The starting design is a 118-residue nanobody that lays its CDR2 and CDR3 loops across the strands, and an adjoining loop, of a STAS domain-containing protein from Sphingomonadales.

Target sequence: MFYRPIPQTQLLTKRIVVIATLDVPASYQVGSLMRQCATVMRNQCREANLQVTEVDMKMDLTGTLAVGSLLTKNRRRIGMAVTVRVPTMAIALEVRDRCEARVKRAIATAGITGMAAPYIADGDNGMPALPTFKS

Starting binder sequence: QVQLVESGGGLVQPGGSLRLSCVDSRSTFSSSVTNWYRQAPGKERELVAALLSPRVIDYADSVKGRFTISRDNAKNTVYLQMRDLKPEDTAVYYCNLLDLSTFRDSPWGQGTQVTVSS

The two are predicted to dock like this:
Amino acid sequence: MFYRPIPQTQLLTKRIVVIATLDVPASYQVGSLMRQCATVMRNQCREANLQVTEVDMKMDLTGTLAVGSLLTKNRRRIGMAVTVRVPTMAIALEVRDRCEARVKRAIATAGITGMAAPYIADGDNGMPALPTFKS
Amino acid sequence: QVQLVESGGGLVQPGGSLRLSCVDSRSTFSSSVTNWYRQAPGKERELVAALLSPRVIDYADSVKGRFTISRDNAKNTVYLQMRDLKPEDTAVYYCNLLDLSTFRDSPWGQGTQVTVSS
């Protein structure tokens, strides 16, 4: 007499990241836009029925600020990340792409010229490969 | 601790080519964004190329069409292929990684010298 095994869902912990590059002057207050972008990403994850365990933001990412951004022309790079528990990598990638779209919309609605780049990283377990491409 | 090693610099005549390499001996390479910078004597460090994603590559206007960034994940290496080199490209070239899991940058390495002169 054995119990029927209880199905176990093995959830991945993935960090959905969007880096936005904003063409704004140094005096522009990016904090409000950054928070709005993180909020729309979190809401997108929740609409996809994913558990959100962490929301991170960082203003003025180092290594992505060009000399022109610091001195004469401003390219402000901001990072937003939402850590989720997700059933599959395929679902995580789909939600990431939707997060990118929502961030692009928020930037455009703010009247700002900019771009967004989507990424996935591991939360606390395993590391996904970045896409490989040729120039 | 991330440790980046730049290599591939040298002395070259105008119009020549070089390929720079950036090697990370740490296993976090696949979760990072790679940038190339250069610094000429007496000038501030400037962004040359950024490999942000397959869909987002950013080049400085002064190198667009001449420089190409690429990645070989099997070797944990990012390359900067430089063609049609000009004297104004003379600088120390650095790579830098942004860790996506922490939003922290790698420390600057020693760089690799590129000198373009006849």
């Amino acid at each position: 007499m054995f119990y029927r095994p209880i199905p176990q869902t093995q959830l991945l912990t993935k960090r959905i990241v969007v880096i936005a590059t904003l063409d704004v002057p140094a005096s522009y207050q990016v904090g409000s836009l950054m928070r709005q972008c993180a909020t729309v990403m979190r809401n997108q994850c929740r609409e996809a029925n994913l558990q959100v365990t962490e929301v991170d933001m960082k203003m003025d990412l180092t290594g992505t600020l060009a000399v022109g951004s610091l001195l004469t022309k401003n390219r402000r790079r901001i990072g937003m990340a939402v850590t989720v528990r997700v059933p599959t990598m395929a679902i995580a990638l789909e939600v990431r792409d939707r997060c990118e779209a929502r961030v692009k919309r928020a930037i455009a609605t703010a009247g700002i010229t900019g771009m967004a780049a989507p990424y996935i990283a591991d939360g606390d377990n395993g590391m996904p490969a970045l896409p490989t491409f040729k120039s | 601790q991330v440790q980046l090693v730049e290599s591939g610099g040298g002395l070259v005549q105008p119009g020549g080519s070089l390929r720079l390499s950036c090697v990370d001996s740490r296993s976090t390479f696949s979760s990072s964004v790679t940038n190339w910078y250069r610094q000429a004597p007496g000038k501030e460090r400037e962004l040359v190329a950024a490999l942000l994603s397959p869909r987002v590559i950013d080049y400085a206007d002064s190198v667009k069409g001449r420089f190409t960034i690429s990645r070989d994940n099997a070797k944990n290496t990012v390359y900067l292929q430089m063609r049609d080199l000009k004297p104004e490209d003379t600088a120390v070239y650095y790579c830098n990684l942004l860790d996506l899991s922490t939003f922290r940058d790698s420390p600057w390495g020693q760089g690799t010298q590129v000198t373009v002169s006849s």

All structures here are computed, and every change in binding is a prediction rather than a measurement. Numbering runs sequentially along each chain, without an antibody scheme.

In CDR2, Leu52 rests against target Arg77 and makes a backbone hydrogen bond to target Tyr119, while Asp58 forms salt bridges with target Arg75 and Arg77. In CDR3, Leu98 meets target Leu61, Leu100 covers target Ile19 and Tyr119, and both Leu100 and Ser101 make backbone hydrogen bonds to target Arg15. Binder Phe103 lies among target Val17, Asp56, Lys58, Leu61, Gly79 and Ala81. Each round makes substitutions in the template, the best binder so far.

Round 1 introduces p.Ser53Val, and predicted affinity is essentially unchanged, so the template stays. The serine only grazes target Tyr119, leaving little to lose. The valine variant cannot be placed reliably, so its contacts are unknown.

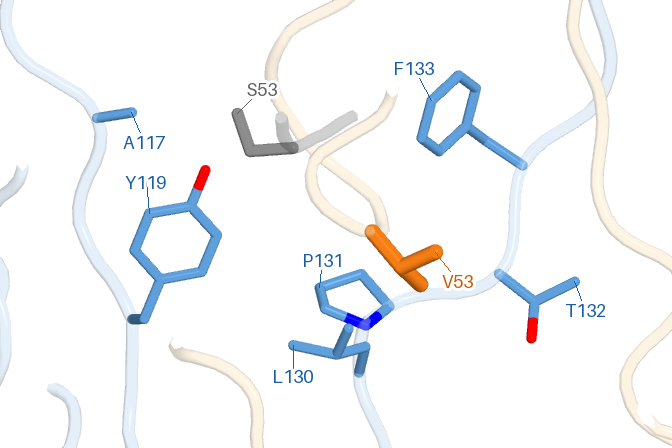
Binder p.Ser53Val laid onto the earlier pose, with the old side chain gray, the new one orange, and target residues including Ala117 and Tyr119 blue. Dashes in these pictures mark polar contacts in a single prediction; the text goes by what most predictions agree on, which may be fewer bonds.

Round 2 pairs p.Ser53Val with p.Asn96Ala, and predicted affinity falls. Again no dependable pose emerges. Since the valine alone is neutral, suspicion rests on the loss of binder Asn96, which has no stable target contact but may support CDR3.

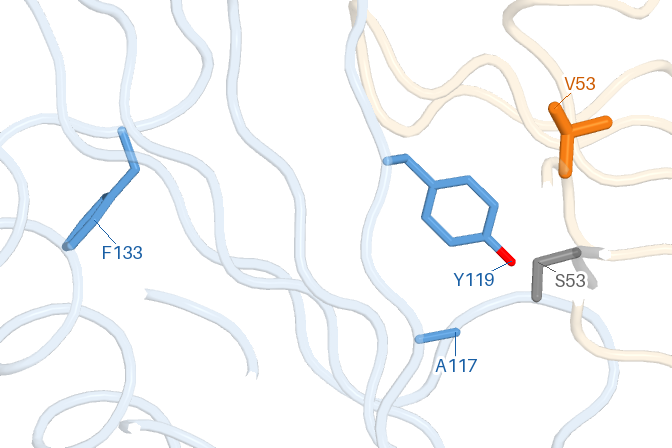
The p.Ser53Val site with target Ala117, Tyr119 and Phe133.

With p.Ser30Arg in round 3, the modelled interface improves, and the variant becomes the template. Neither serine nor arginine at this CDR1 position holds a lasting contact with the target. The binder shifts its pose, but no direct interaction explains the gain.

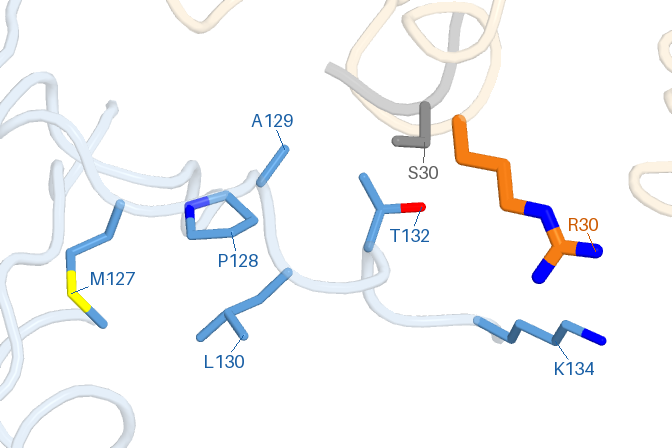
The p.Ser30Arg site with target Met127, Pro128 and Leu130.

Round 4 combines p.Ser31Arg and p.Leu100Val; predicted affinity rises sharply, and both are carried forward. Binder position 31 gives up a faint contact with target Tyr119. Leu100, which in the template touches target Val17 and Tyr119, yields to a valine that sits on target Ile19 and Tyr119 without the backbone bond to target Arg15. The binder resettles, packing Tyr37 against target Thr62 and Asp58 against target Arg75 and Met115. The shorter side chain may permit a closer overall fit, though neither substitution is tested alone.

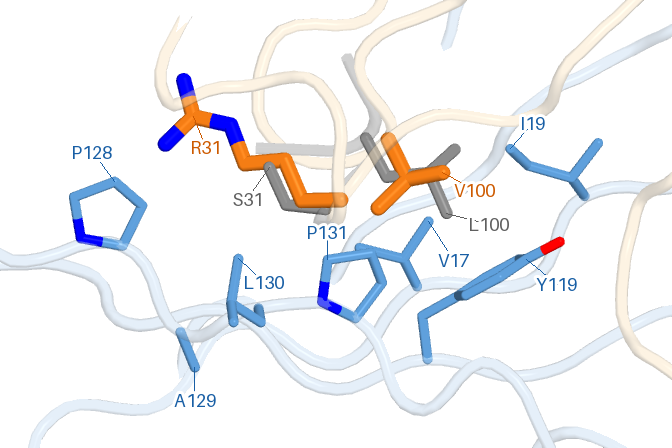
The p.Leu100Val and p.Ser31Arg sites with target Val17, Ile19 and Tyr119.

In round 5, p.Arg30Thr, p.Asn35Glu and p.Asp58Lys make the modelled interface deteriorate severely. No reliable pose remains. In the template, Asn35 hydrogen-bonds to target Arg77 and Asp58 pairs with target Arg75. Lysine would turn that salt bridge into repulsion, a plausible cause that cannot be separated from the other changes.

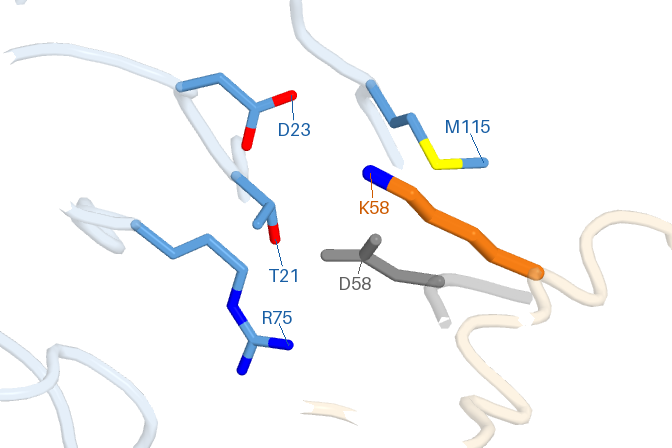
The p.Asp58Lys site with target Asp23, Arg75 and Met115.

Round 6 brings p.Arg30Leu and p.Pro54Trp, and predicted affinity drops. Neither original residue steadily engages the target, whereas the leucine brushes target Asn125 and the tryptophan lies against target Met127 and Pro128. These peripheral contacts apparently fail to repay the loss of the arginine, the proline or both.

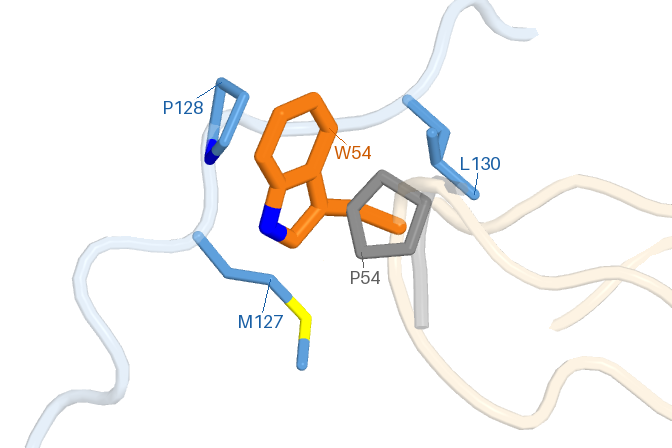
Binder p.Pro54Trp with target Met127, Pro128 and Leu130, the old binder laid onto the new pose.

When round 7 applies p.Arg30Ser, p.Thr34Ile and p.Pro54Gly, predicted affinity falls steeply. Of the new residues, only Ser30 reaches the target, skimming its Tyr119. The binder moves, gaining contacts around target Ile19 but losing packing at target Thr62 and Met115, along with the backbone bond from binder Leu52 to target Tyr119. Exchanging rigid proline for flexible glycine may loosen CDR2.

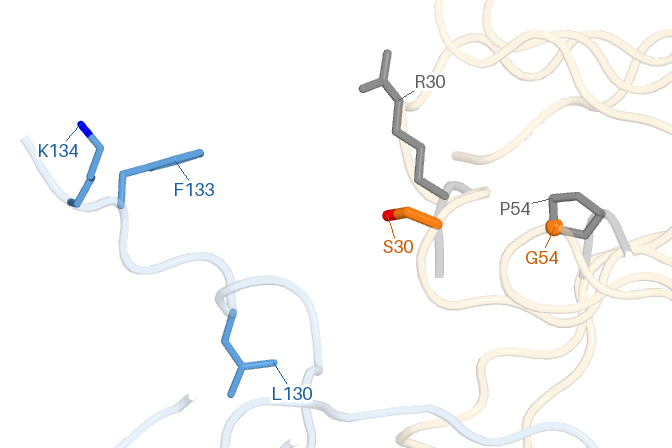
The p.Arg30Ser and p.Pro54Gly sites with target Leu130, Phe133 and Lys134.

Round 8 tests p.Val56Phe with p.Leu98Gly, and the modelled interface deteriorates greatly. The template's Val56 fits against target Met115 and Ala117, and its Leu98 against target Leu61. A ring could crowd the first site while glycine empties the second, but the variant has no trustworthy pose to confirm either.

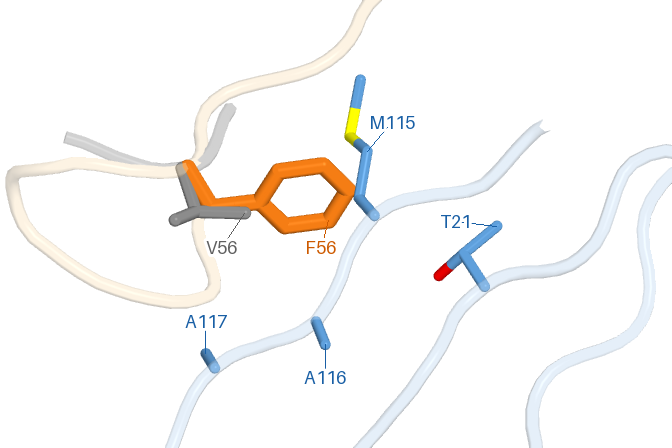
Binder p.Val56Phe laid onto the earlier pose, with target Thr21, Met115 and Ala117.

Made alone in round 9, p.Leu98Trp lowers predicted affinity. Tryptophan keeps the leucine's contact with target Leu61 and extends to target Ile19 and Thr62, while the pose shifts. Leucine's shape seems to suit this site better, even though the indole touches more of the target.

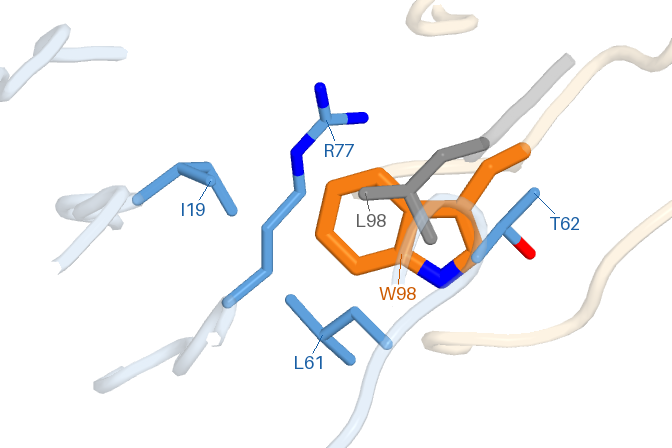
The p.Leu98Trp site with target Ile19, Leu61 and Thr62.

Round 10 joins p.Asn96Tyr, p.Leu98Met and p.Phe103Ile, with a large fall in predicted affinity. The variant finds no convincing placement. In the template, Asn96 just reaches target Thr62 and Leu98 meets target Leu61, while Phe103 spreads over a patch including target Val17, Met57, Gly79 and Ala81. Isoleucine probably cannot cover that surface as a flat ring does, although its share of the loss is unknown.

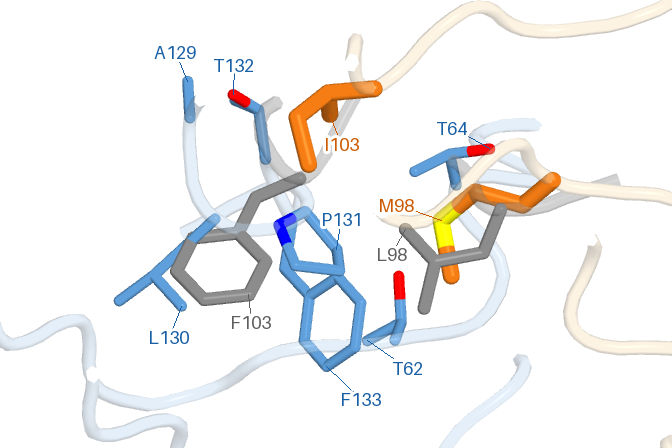
The p.Phe103Ile and p.Leu98Met sites with target Thr62, Thr64 and Leu130.

In round 11, p.Pro54Met causes the modelled interface to deteriorate. Neither residue keeps a target contact, yet the pose changes. CDR1 gains contacts with target Tyr119, binder Leu52 loses its backbone bond to that tyrosine, and binder Val56 leaves target Ala117. Proline may therefore matter by shaping the loop for its neighbours.

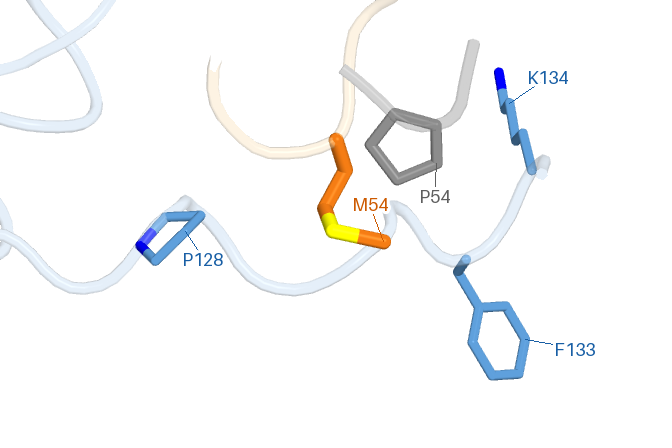
The p.Pro54Met site with target Pro128, Phe133 and Lys134.

Round 12 makes p.Ser53Leu, and predicted affinity plunges. The template's serine has no persistent contact, whereas leucine presses on target Ala117, Pro118 and Tyr119. The binder shifts, parting its Val56 from target Ala117 and its Asp58 from target Met115. Given that the smaller valine is tolerated in the starting design, leucine may be long enough to act as a wedge.

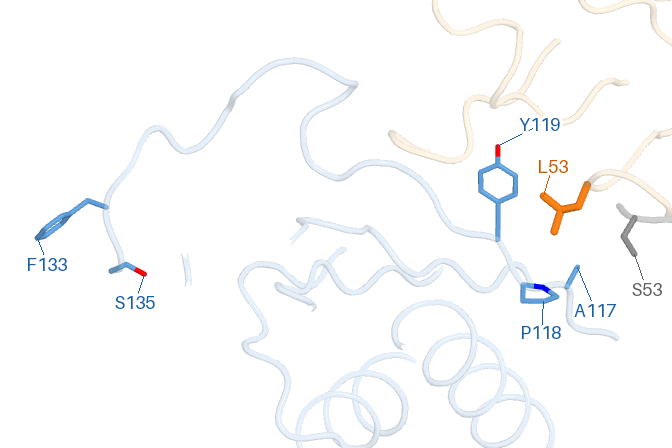
The p.Ser53Leu site with target Ala117, Pro118 and Tyr119.

With p.Ala50Tyr and p.Arg55Asn in round 13, the modelled interface deteriorates sharply. The alanine lightly touches target Arg77; the tyrosine instead lies on target Met115, and binder position 55 stays unengaged. Despite new CDR3 contacts, binder Tyr37, Val56 and Asp58 lose packing against target Thr62, Met115 and Arg75, respectively. The bulky ring plausibly displaces them.

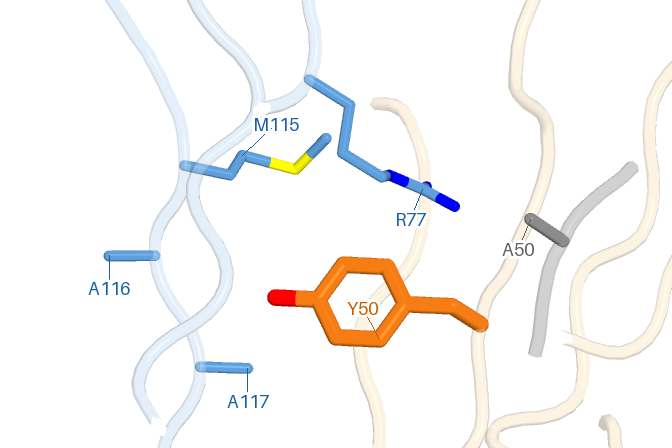
The p.Ala50Tyr site with target Arg77, Met115 and Ala117.

Round 14 introduces p.Leu52Phe, p.Ser53Thr and p.Asp105Phe; predicted affinity rises, and all three enter the template. Phe52 keeps the leucine's contact with target Ala117 and backbone bond to target Tyr119, adding target Ile19, Thr21 and Arg77. Thr53 settles against target Tyr119. Phe105 extends the aspartate's contact with target Thr62 to the flanking Leu61 and Gly63. Binder Tyr37 moves its packing to target Gly63 and Thr64, and binder Leu47 meets target Thr62. The rings appear to fill out surfaces already in use, but the credit belongs to the set.

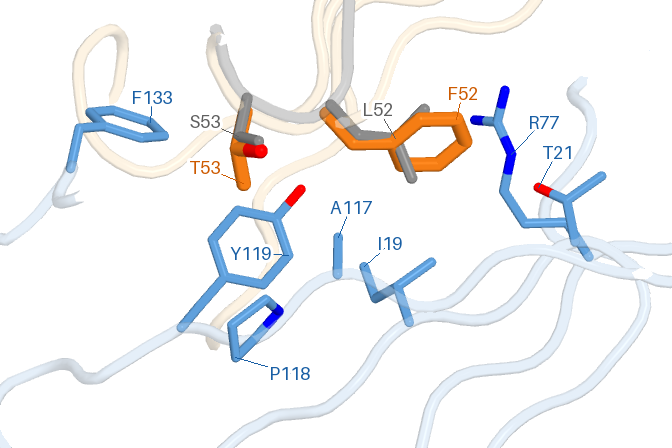
The p.Leu52Phe and p.Ser53Thr sites with target Ile19, Thr21, Arg77 and Tyr119.

Round 15 tries p.Ile57Leu and p.Leu98Ile, and predicted affinity falls heavily. Binder position 57 still grazes target Met115, and position 98 still meets target Leu61. The pose shifts, however, and the framework loses some of its new packing at target Thr62 and Thr64. Altered branching may be responsible, but the contacts hardly explain so large a loss.

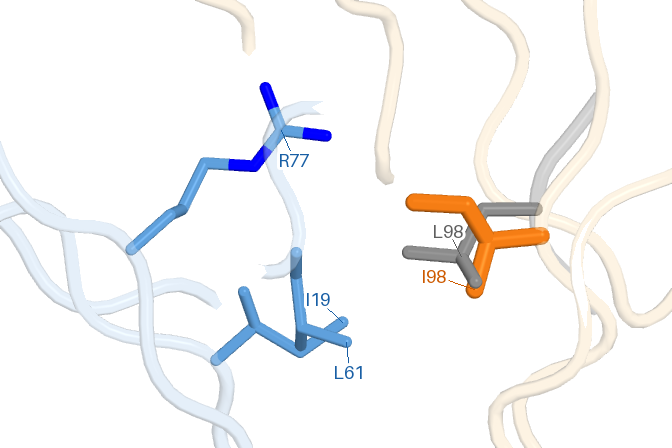
The p.Leu98Ile site with target Ile19, Leu61 and Arg77.

In round 16, p.Arg30Ser, p.Ser101Ala and p.Ser106Thr leave predicted affinity about level, and the template stands. Alanine preserves the bond to target Arg15, as expected of a backbone interaction, and the other two positions stay out of steady contact. Binder Arg30, helpful earlier, seems dispensable in this setting.

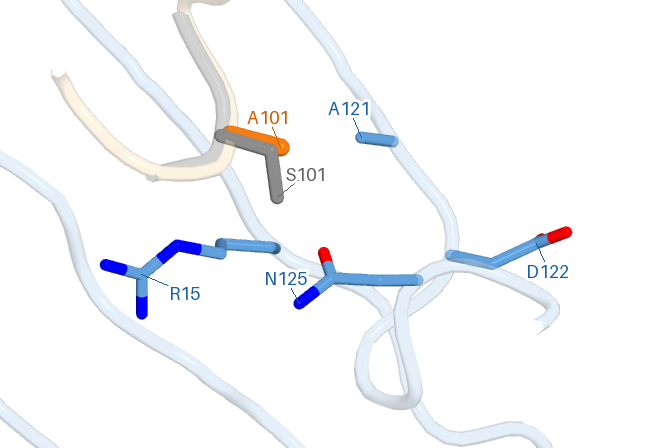
The p.Ser101Ala site with target Arg15, Ala121 and Asp122.

Round 17 couples p.Ser101Tyr with p.Phe105Met; the modelled interface holds roughly steady, and neither is kept. Tyrosine retains the backbone bond and adds packing against target Arg15, Ala121 and Asp122. Methionine keeps target Thr62 and Gly63 but loses target Leu61. Gain and loss may cancel, or both may be small.

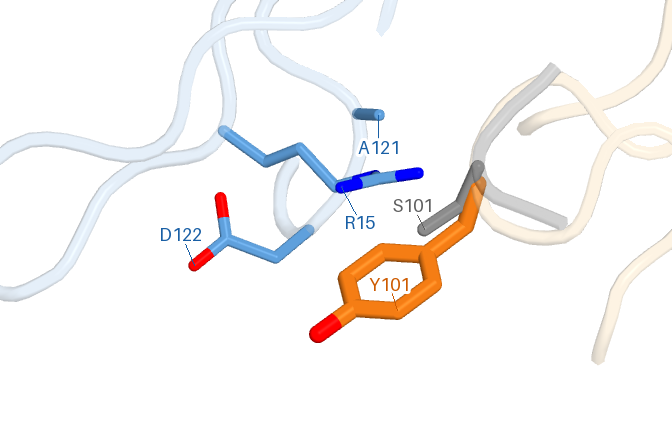
The p.Ser101Tyr site with target Arg15, Ala121 and Asp122.

Under p.Arg30Met, p.Asn35Tyr and p.Leu98Pro in round 18, predicted affinity falls far below the template's. No credible pose is found. Tyrosine may disrupt the asparagine's hydrogen bond to target Arg77, while proline could distort CDR3 and forfeit the leucine's contact with target Leu61.

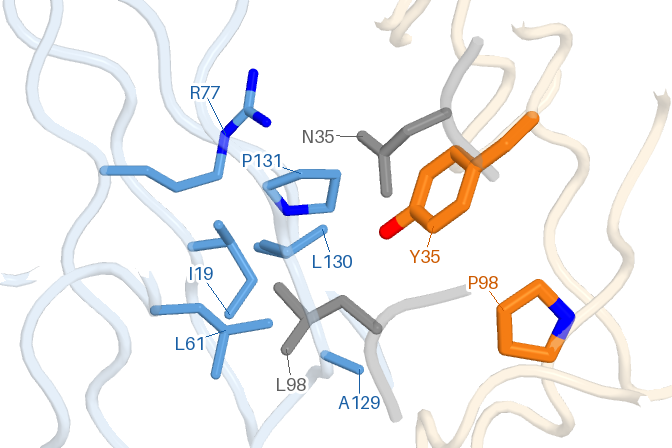
The p.Asn35Tyr and p.Leu98Pro sites with target Ile19, Leu61 and Arg77.

The best design overall comes from round 14 and carries p.Ser30Arg, p.Ser31Arg, p.Leu52Phe, p.Ser53Thr, p.Leu100Val and p.Asp105Phe. Its interface is modelled with confidence, and its predicted affinity is far above that of the start.

Final binder sequence: QVQLVESGGGLVQPGGSLRLSCVDSRSTFRRSVTNWYRQAPGKERELVAALFTPRVIDYADSVKGRFTISRDNAKNTVYLQMRDLKPEDTAVYYCNLLDVSTFRFSPWGQGTQVTVSS

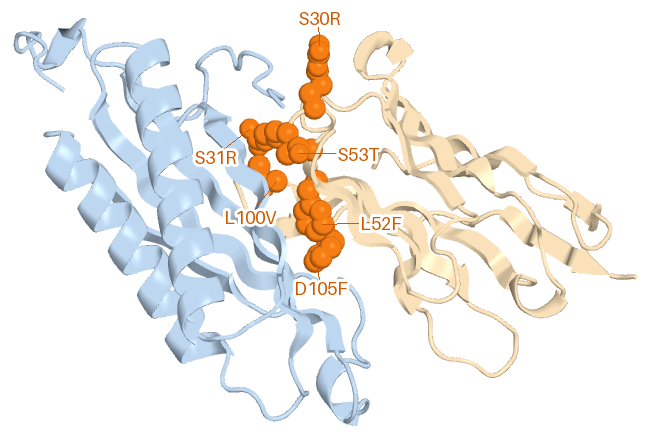
The whole final complex, with the target pale blue, the binder pale orange, and side chains that differ from the start as orange spheres.

Against this target, the predictions favor closely fitted hydrophobic side chains over the strands and the neighbouring loop. In the binder's CDR3, that means phenylalanine at 103 over target Val17, Gly79 and Ala81, leucine at 98 against target Leu61, and a compact valine at 100 on target Ile19 and Tyr119. A large nonpolar residue at binder position 105 joins framework Tyr37 and Leu47 in covering the target loop from Leu61 to Thr64. In CDR2, the favored arrangement has an aromatic ring at 52, a small residue at 53, proline at 54, and valine at 56 against target Met115 and Ala117. Several of these preferences rest on substitutions made together.

The target's arginines are best met by polar partners: binder Asp58 and Asp61 for target Arg75, binder Asn35 for target Arg77, and the backbone of the tolerant binder position 101 for target Arg15. The predictions argue against a positive charge at binder position 58, bulk at 50, 53 or 56, and replacement of Pro54, Leu98 or Phe103. Added contact tends to be favored only when the existing CDR2 and framework anchors stay seated.